Mutations in a minibinder against UPF0147 protein DRP00_00935

Target, UPF0147 protein DRP00_00935: MSMKLENIISLMDQIINDRTVPRNIRRAVEESKNALNGNDPPEVKLSTAISILDEIINDPNMPIYARTKIWNIVSMLEEKRRELG

Starting minibinder: SEEEEEIREMLRAFEEIVREGLGEYAELYGALLRAFLSALERGNYDLAYRVYRAQREEYRRARRR

Modelled complex:
Amino acid sequence: MSMKLENIISLMDQIINDRTVPRNIRRAVEESKNALNGNDPPEVKLSTAISILDEIINDPNMPIYARTKIWNIVSMLEEKRRELG
Amino acid sequence: SEEEEEIREMLRAFEEIVREGLGEYAELYGALLRAFLSALERGNYDLAYRVYRAQREEYRRARRR
Repeated sequence: MSMKLENIISLMDQIINDRTVPRNIRRAVEESKNALNGNDPPEVKLSTAISILDEIINDPNMPIYARTKIWNIVSMLEEKRRELG
Repeated sequence: SEEEEEIREMLRAFEEIVREGLGEYAELYGALLRAFLSALERGNYDLAYRVYRAQREEYRRARRR
């Protein structure tokens, strides 16, 4: 088992707890994490989480290292979604 | 087809920017390429085009400095 949701959430937590990342970005990542931990069907959870991140991914105030982590997270979520289909 | 050629051109643009990237930009460009390929594999073309546009924006920023 190569990719676990726990690994994705761990990366999300790195951003959420990183004080150098703007608050609107940290909040969006936290909302995305909450969607993953919710009670919706797996496909809905993944779609919602990706959609939330999609809204902030082009924010020009986001530092490069945070943008890299968020794109890694999006890629992992898409890969997890592919595993379900 | 025209769609297949458009995708090939987008992939060429990704390969070029990944090869030219330095430091934190190289990691960012690699993450964008992975996200693009994953979205294409799943048929999530809306996300794939958004990732491609993000890559074009990063390319423009890198060239202007």

All structures and binding outcomes described here are computed predictions, and none has been checked by experiment.

Round 1. The mutation L47F replaces Leu47, in the binder's third helix, which rests against target Glu78. Predicted binding moves sharply upward from the starting sequence, and the variant becomes the working design. Phe47 keeps the contact with Glu78 and also reaches target Trp71, Val74 and Ser75. Elsewhere, binder Arg34 and Asn44 lose their hydrogen bonds to target Asn72 and Glu78, and binder Arg42 stops packing against target Arg82. The broad aromatic ring probably buries enough additional surface to outweigh these losses.

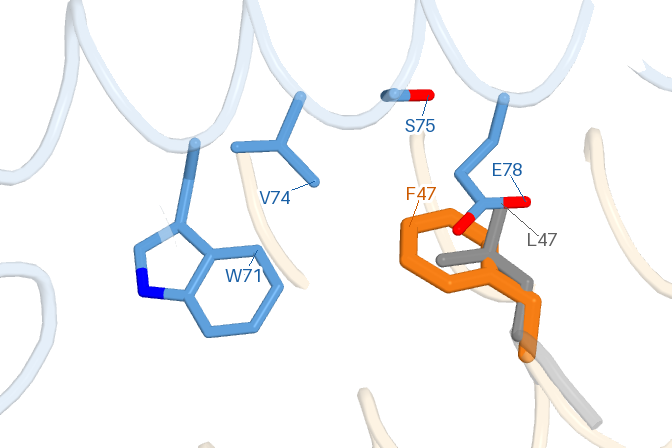
L47F beside target Trp71, Val74, Ser75 and Glu78, with the old binder laid onto the new pose, the old side chain gray, the new one orange and target residues blue. Here and below, any dashes link polar atoms that lie close in one sampled model; only those that persist from model to model count as bonds in the text.

Round 2. L32I changes Leu32, in the binder's second helix, which lies against target Trp71. Computationally, the variant binds far less favorably than the working design, and it is set aside. No reliable bound arrangement emerges, so the contacts of Ile32 are unknown. Isoleucine matches leucine in size but branches nearer the backbone, which suggests that shape matters here as well as hydrophobicity.

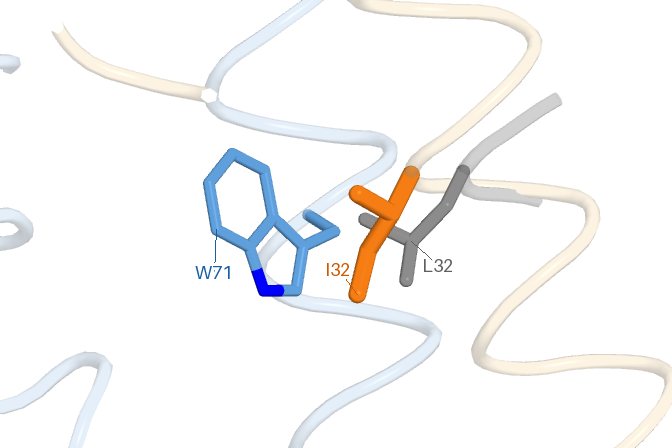
L32I shown with target Trp71.

Round 3. L32I is paired with S38R, also in the second helix. Binder Leu32 contacts target Trp71, while binder Ser38 only grazes target Glu79. When introduced together, the mutations are predicted to impair binding severely, and neither is kept. The binder cannot be placed with confidence. An arginine could in principle pair with Glu79, but there is no sign that it compensates for L32I.

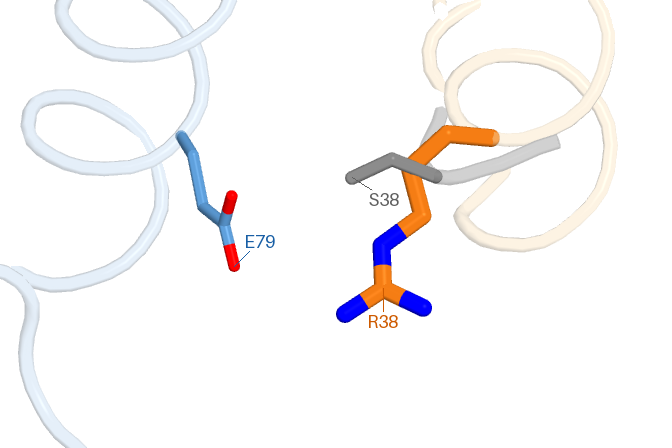
S38R shown with target Glu79.

Round 4. L28V and R34H both alter the second helix. Binder Leu28 sits against target Ile64, Arg67 and Thr68, and binder Arg34 has a marginal contact with target Asn72. The variant is expected to bind much less strongly than the working design and is dropped. Its position on the target is uncertain. Valine may be too short to span the patch that leucine covers, and it is less suited to a helix, but its effect cannot be separated from that of R34H.

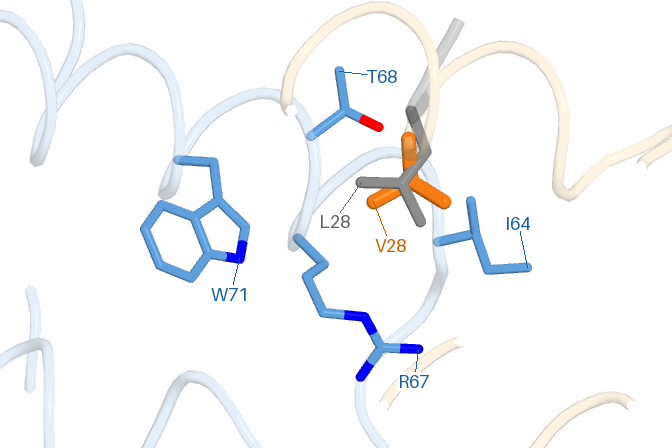
L28V shown with target Ile64, Arg67, Thr68 and Trp71.

Round 5. A31V and R50D change Ala31, in the binder's second helix, which brushes target Thr68 and Asn72, and Arg50, in its third, which forms a salt bridge with target Asp54. With both mutations, the complex is predicted to form far less readily, so the working design stands. There is no dependable structure from which to read new contacts. Aspartate would put a negative charge near Asp54, and valine might crowd a close approach between the chains. Either could account for the result.

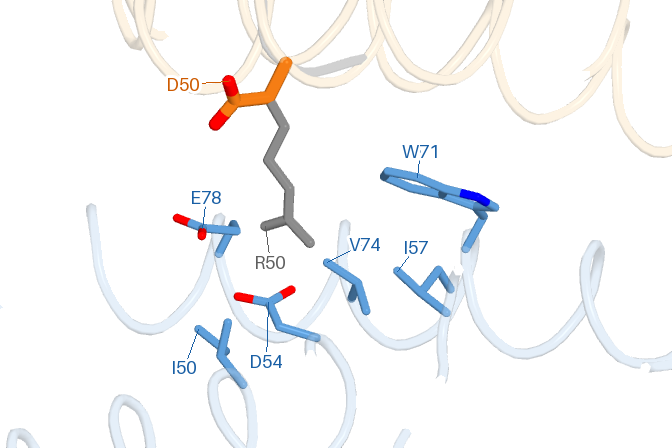
R50D, with the variant laid onto the earlier design's pose, among target Ile50, Asp54, Ile57, Trp71, Val74 and Glu78.

Round 6. R42K is combined with F47L. Arg42, at the end of the binder's second helix, packs and forms a salt bridge with target Glu79 and has a backbone hydrogen bond to target Arg82. Binder Phe47 covers target Trp71, Val74, Ser75 and Glu78. The model indicates a much weaker interface, and the pair is discarded. Lys42 retains the packing and the backbone bond but loses the salt bridge, while Leu47 reaches only Glu78. Because this reverses round 1, removal of the ring is the likelier cause, although R42K may contribute.

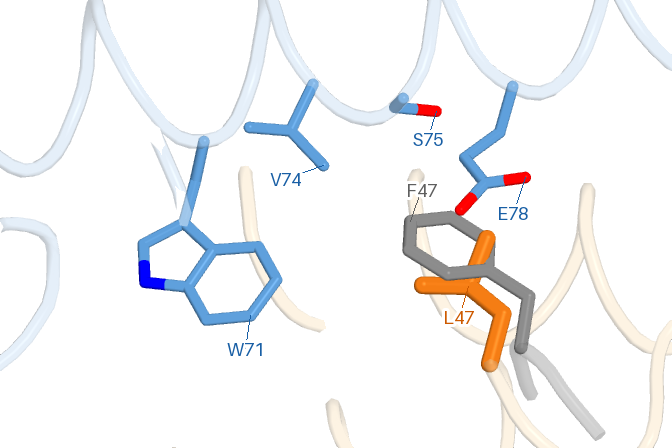
F47L shown with target Trp71, Val74, Ser75 and Glu78.

Round 7. L28W enlarges binder Leu28, the second-helix residue that meets target Ile64, Arg67 and Thr68. Predicted binding moves steeply downward, and leucine is retained. The calculation does not settle on a trustworthy complex. The indole ring is plausibly too bulky for this site. Together with the less direct evidence from valine in round 4, this points to a preference for a side chain of about leucine's size and shape.

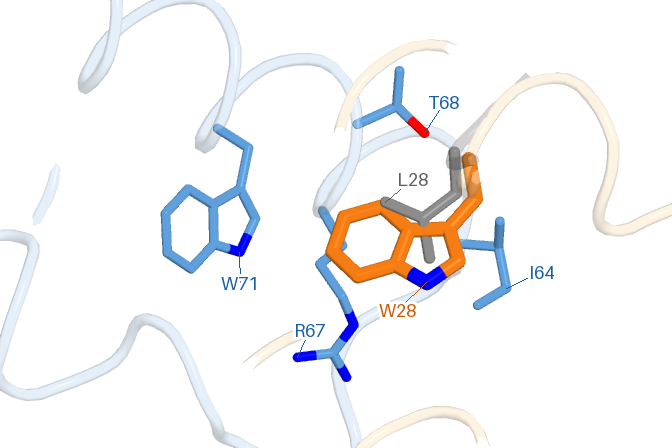
L28W shown with target Ile64, Arg67, Thr68 and Trp71.

Round 8. E24L and E58V replace two binder glutamates with hydrophobic residues. Glu24, in the second helix, leans on target Ile64, and Glu58, in the third, forms a salt bridge with target Arg67. In the computation, the variant compares very unfavorably with the working design and is not kept. Its binding geometry is unresolved. Valine cannot maintain the charge pair with Arg67, which is one plausible cause, but neither mutation is tested alone.

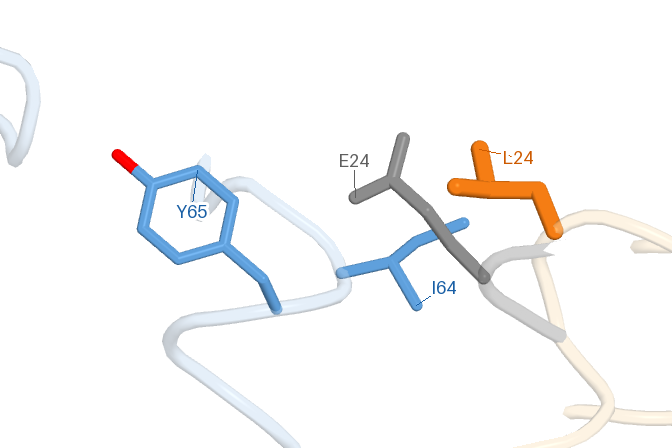
E24L, with the variant laid onto the earlier design's pose, beside target Ile64 and Tyr65.

Round 9. R42L is paired with V51A. Binder Arg42 has its packing and salt bridge with target Glu79 and its backbone bond to target Arg82, while Val51, in the binder's third helix, only skims target Trp71. Introduced together, the mutations improve predicted binding, and both enter the working design. Leu42 gives up the salt bridge but keeps the backbone bond and lies against both Glu79 and Arg82. Ala51, despite being smaller, now packs against Trp71. Binder Leu28 gains a backbone hydrogen bond to target Thr68, and Asn44, in the binder's loop, recovers its bond to target Glu78. Alanine may let the helices seat more closely, and leucine may suit the nonpolar stems of the two charged target side chains. The benefit cannot be assigned to either alone.

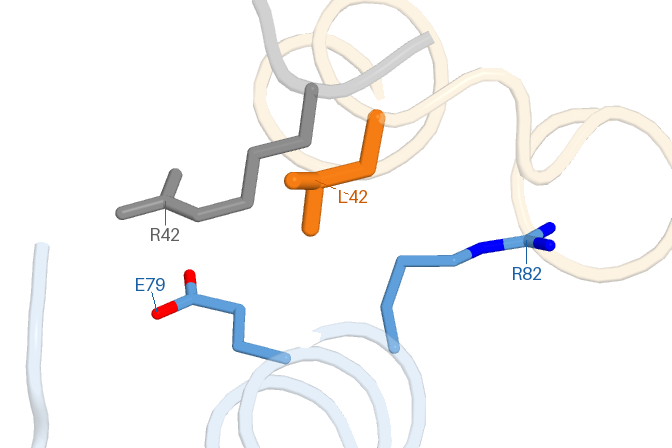
R42L shown with target Glu79 and Arg82.

Round 10. Y25R and E57I change Tyr25, in the binder's second helix, which contacts target Ile64, and Glu57, in its third, which has no persistent target contact. The variant is predicted to bind more strongly than the working design and replaces it. Arg25 still rests on Ile64, presumably through its aliphatic stem. Binder Ile57 lightly touches target Asn58, and binder Arg61 gains a hydrogen bond to the backbone of that loop residue. A closer fit to the target loop may explain the gain, although the share of each mutation is unknown.

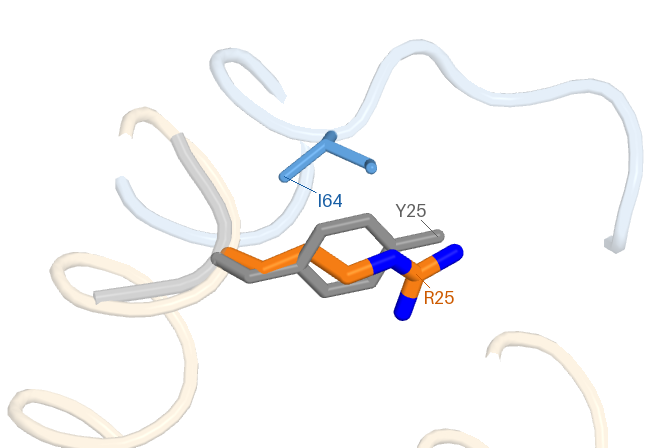
Y25R shown with target Ile64.

Round 11. L32I is now combined with Y45A. Binder Leu32 still lies against target Trp71, whereas Tyr45, in the binder's third helix, makes no lasting contact with the target. If the binder takes both mutations, the complex is expected to form much less readily, and neither is adopted. No bound position can be assigned with confidence. L32I could be sufficient to explain this, given round 2, so little can be concluded about Tyr45.

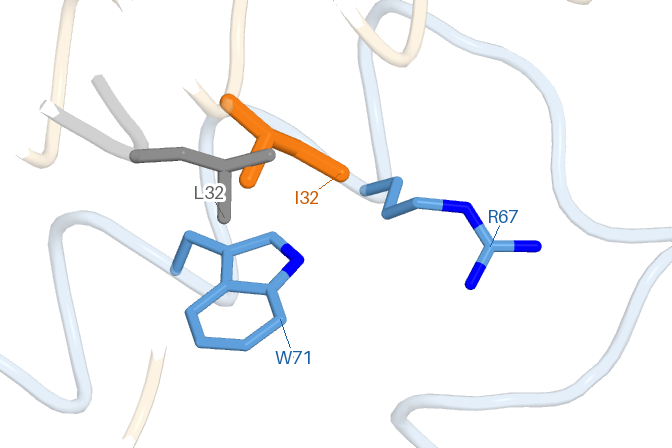
L32I shown with target Arg67 and Trp71.

Round 12. L32I is applied alone to the current working design, again replacing the binder leucine beside target Trp71. The modelled interface weakens greatly, and Leu32 stays. This time the complex is well enough defined to show Ile32 still packing against Trp71, so the contacts do not explain the loss. A poorer fit of the branched side chain, or its lower helix propensity, would be consistent with each L32I variant.

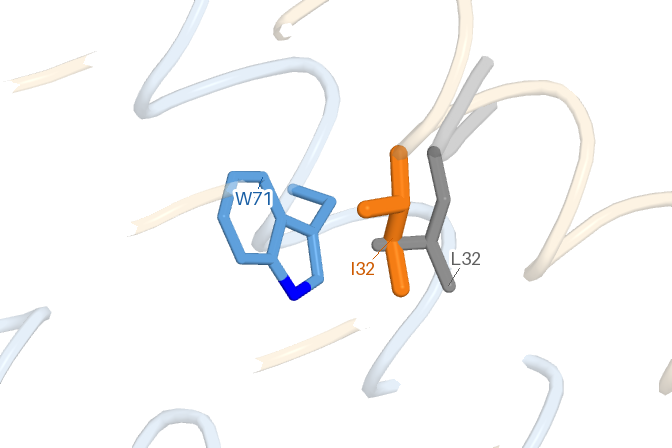
L32I shown next to target Trp71.

Round 13. A31S and A54I replace two binder alanines. Ala31, in the second helix, lightly contacts target Thr68 and Asn72, and Ala54, in the third, sits against target Trp71. The direction of predicted binding is strongly downward, and the working design is unchanged. Ser31 forms a hydrogen bond with Asn72, Ile54 meets target Ile57 and Trp71, and binder Glu27 comes against target Thr68. However, binder Leu28 loses its packing with target Ile64, as does binder Leu42 with target Glu79 and Arg82. Losses at both ends of the interface suggest that added bulk in the middle shifts the binder, although either mutation could be responsible.

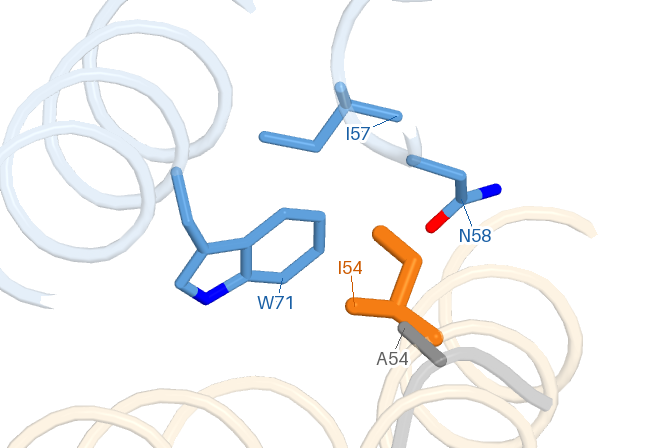
A54I shown with target Ile57, Asn58 and Trp71.

Round 14. R8E reverses the charge of Arg8, in the binder's first helix, which has no stable contact with the target. Computationally, the variant binds less favorably than the working design, and it is not retained. Glu8 also stays clear of the target, so direct contacts offer no explanation. Another negative charge in this glutamate-rich helix may destabilize the binder itself.

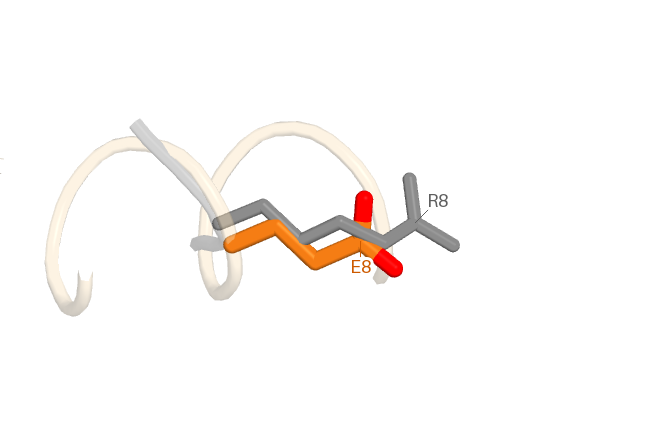
R8E, with no target residue close enough to be drawn.

Round 15. M10K and A54G change Met10, in the binder's first helix, which does not consistently touch the target, and binder Ala54, which abuts target Trp71. Together they are predicted to impair binding greatly, and both are dropped. The resulting complex is too uncertain to interpret. Lysine could disturb packing within the binder, while glycine removes the methyl group facing Trp71 and tends to loosen a helix. This round does not distinguish the two effects.

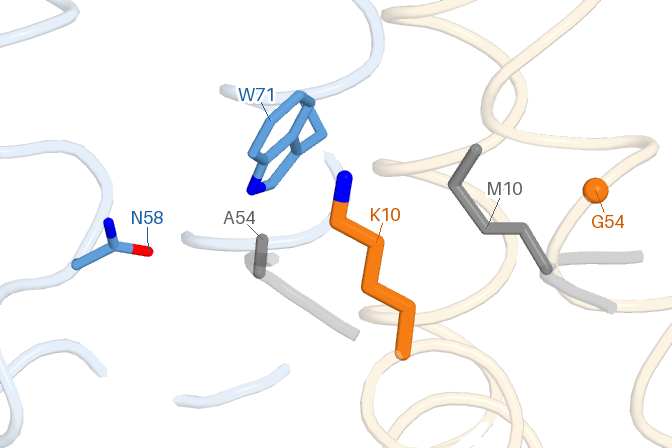
A54G and M10K, with the variant laid onto the earlier design's pose and target Asn58 and Trp71 drawn.

Round 16. A54G alone removes the side chain of binder Ala54, which packs against target Trp71. The variant is computed to bind far less strongly than the working design, and alanine is kept. Gly54 makes only faint contact with target Asn58 and Trp71, and binder Leu28 no longer packs against target Thr68. A54G is therefore enough for a large predicted loss without M10K. Taken with the less direct evidence of round 13, this suggests that a methyl group fills the space here while keeping the helix firm.

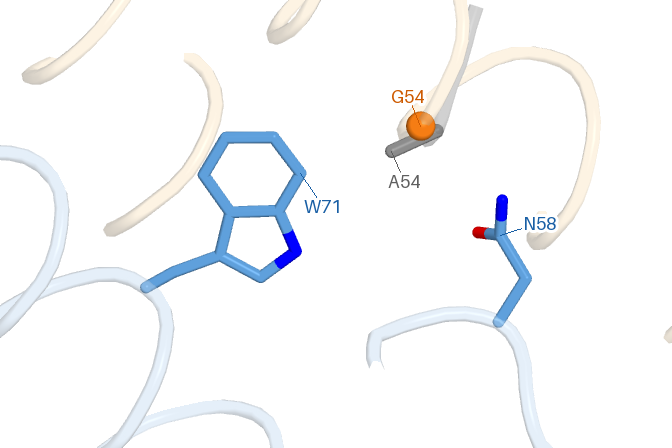
A54G shown with target Asn58 and Trp71.

The best design overall is the one reached in round 10. It carries Y25R, R42L, L47F, V51A and E57I, has a confidently modelled interface, and is predicted to bind far better than the starting minibinder.

Final sequence: SEEEEEIREMLRAFEEIVREGLGERAELYGALLRAFLSALELGNYDFAYRAYRAQRIEYRRARRR

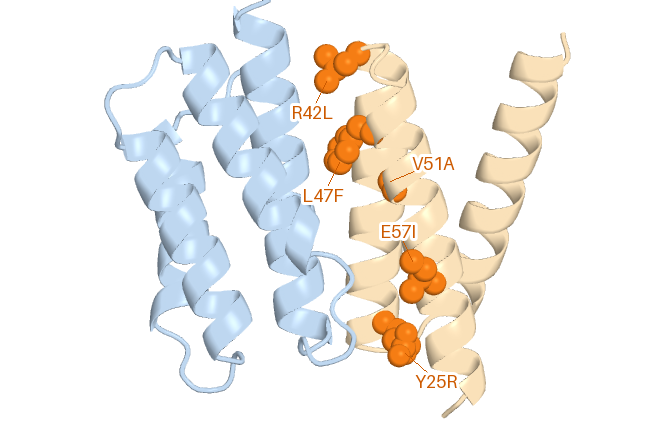
The whole final complex, with the target pale blue, the binder pale orange and the side chains that differ from the start as orange spheres.

The predictions favor a binder whose second and third helices fit closely around target Trp71. The clearest preferences on the binder are an aromatic Phe47, which also covers target Val74, Ser75 and Glu78, leucine at position 32 and alanine at position 54. The small binder residues Ala35 and Ala51 complete this cluster. Nearby, binder Leu28 spans target Ile64, Arg67 and Thr68, with binder Glu24 and Arg25 also resting on Ile64. At the other end, binder Leu42 lies against target Glu79 and Arg82, though its advantage is seen only together with Ala51. Likewise, binder Arg25 and Ile57 are supported only as a pair.

Around this core, the favored design keeps salt bridges from binder Arg50 to target Asp54 and from binder Glu58 to target Arg67. Binder Ser38, Asn44 and Arg61 add hydrogen bonds to target Glu79, Glu78 and the Asn58 backbone, respectively. Single mutations argue against giving the binder isoleucine at 32, tryptophan at 28, leucine at 47, glycine at 54 or, less strongly, glutamate at 8. On the weaker evidence of paired mutations, the predictions also disfavor shortening binder Leu28, enlarging binder Ala31 or Ala54, and removing either of these two salt bridges.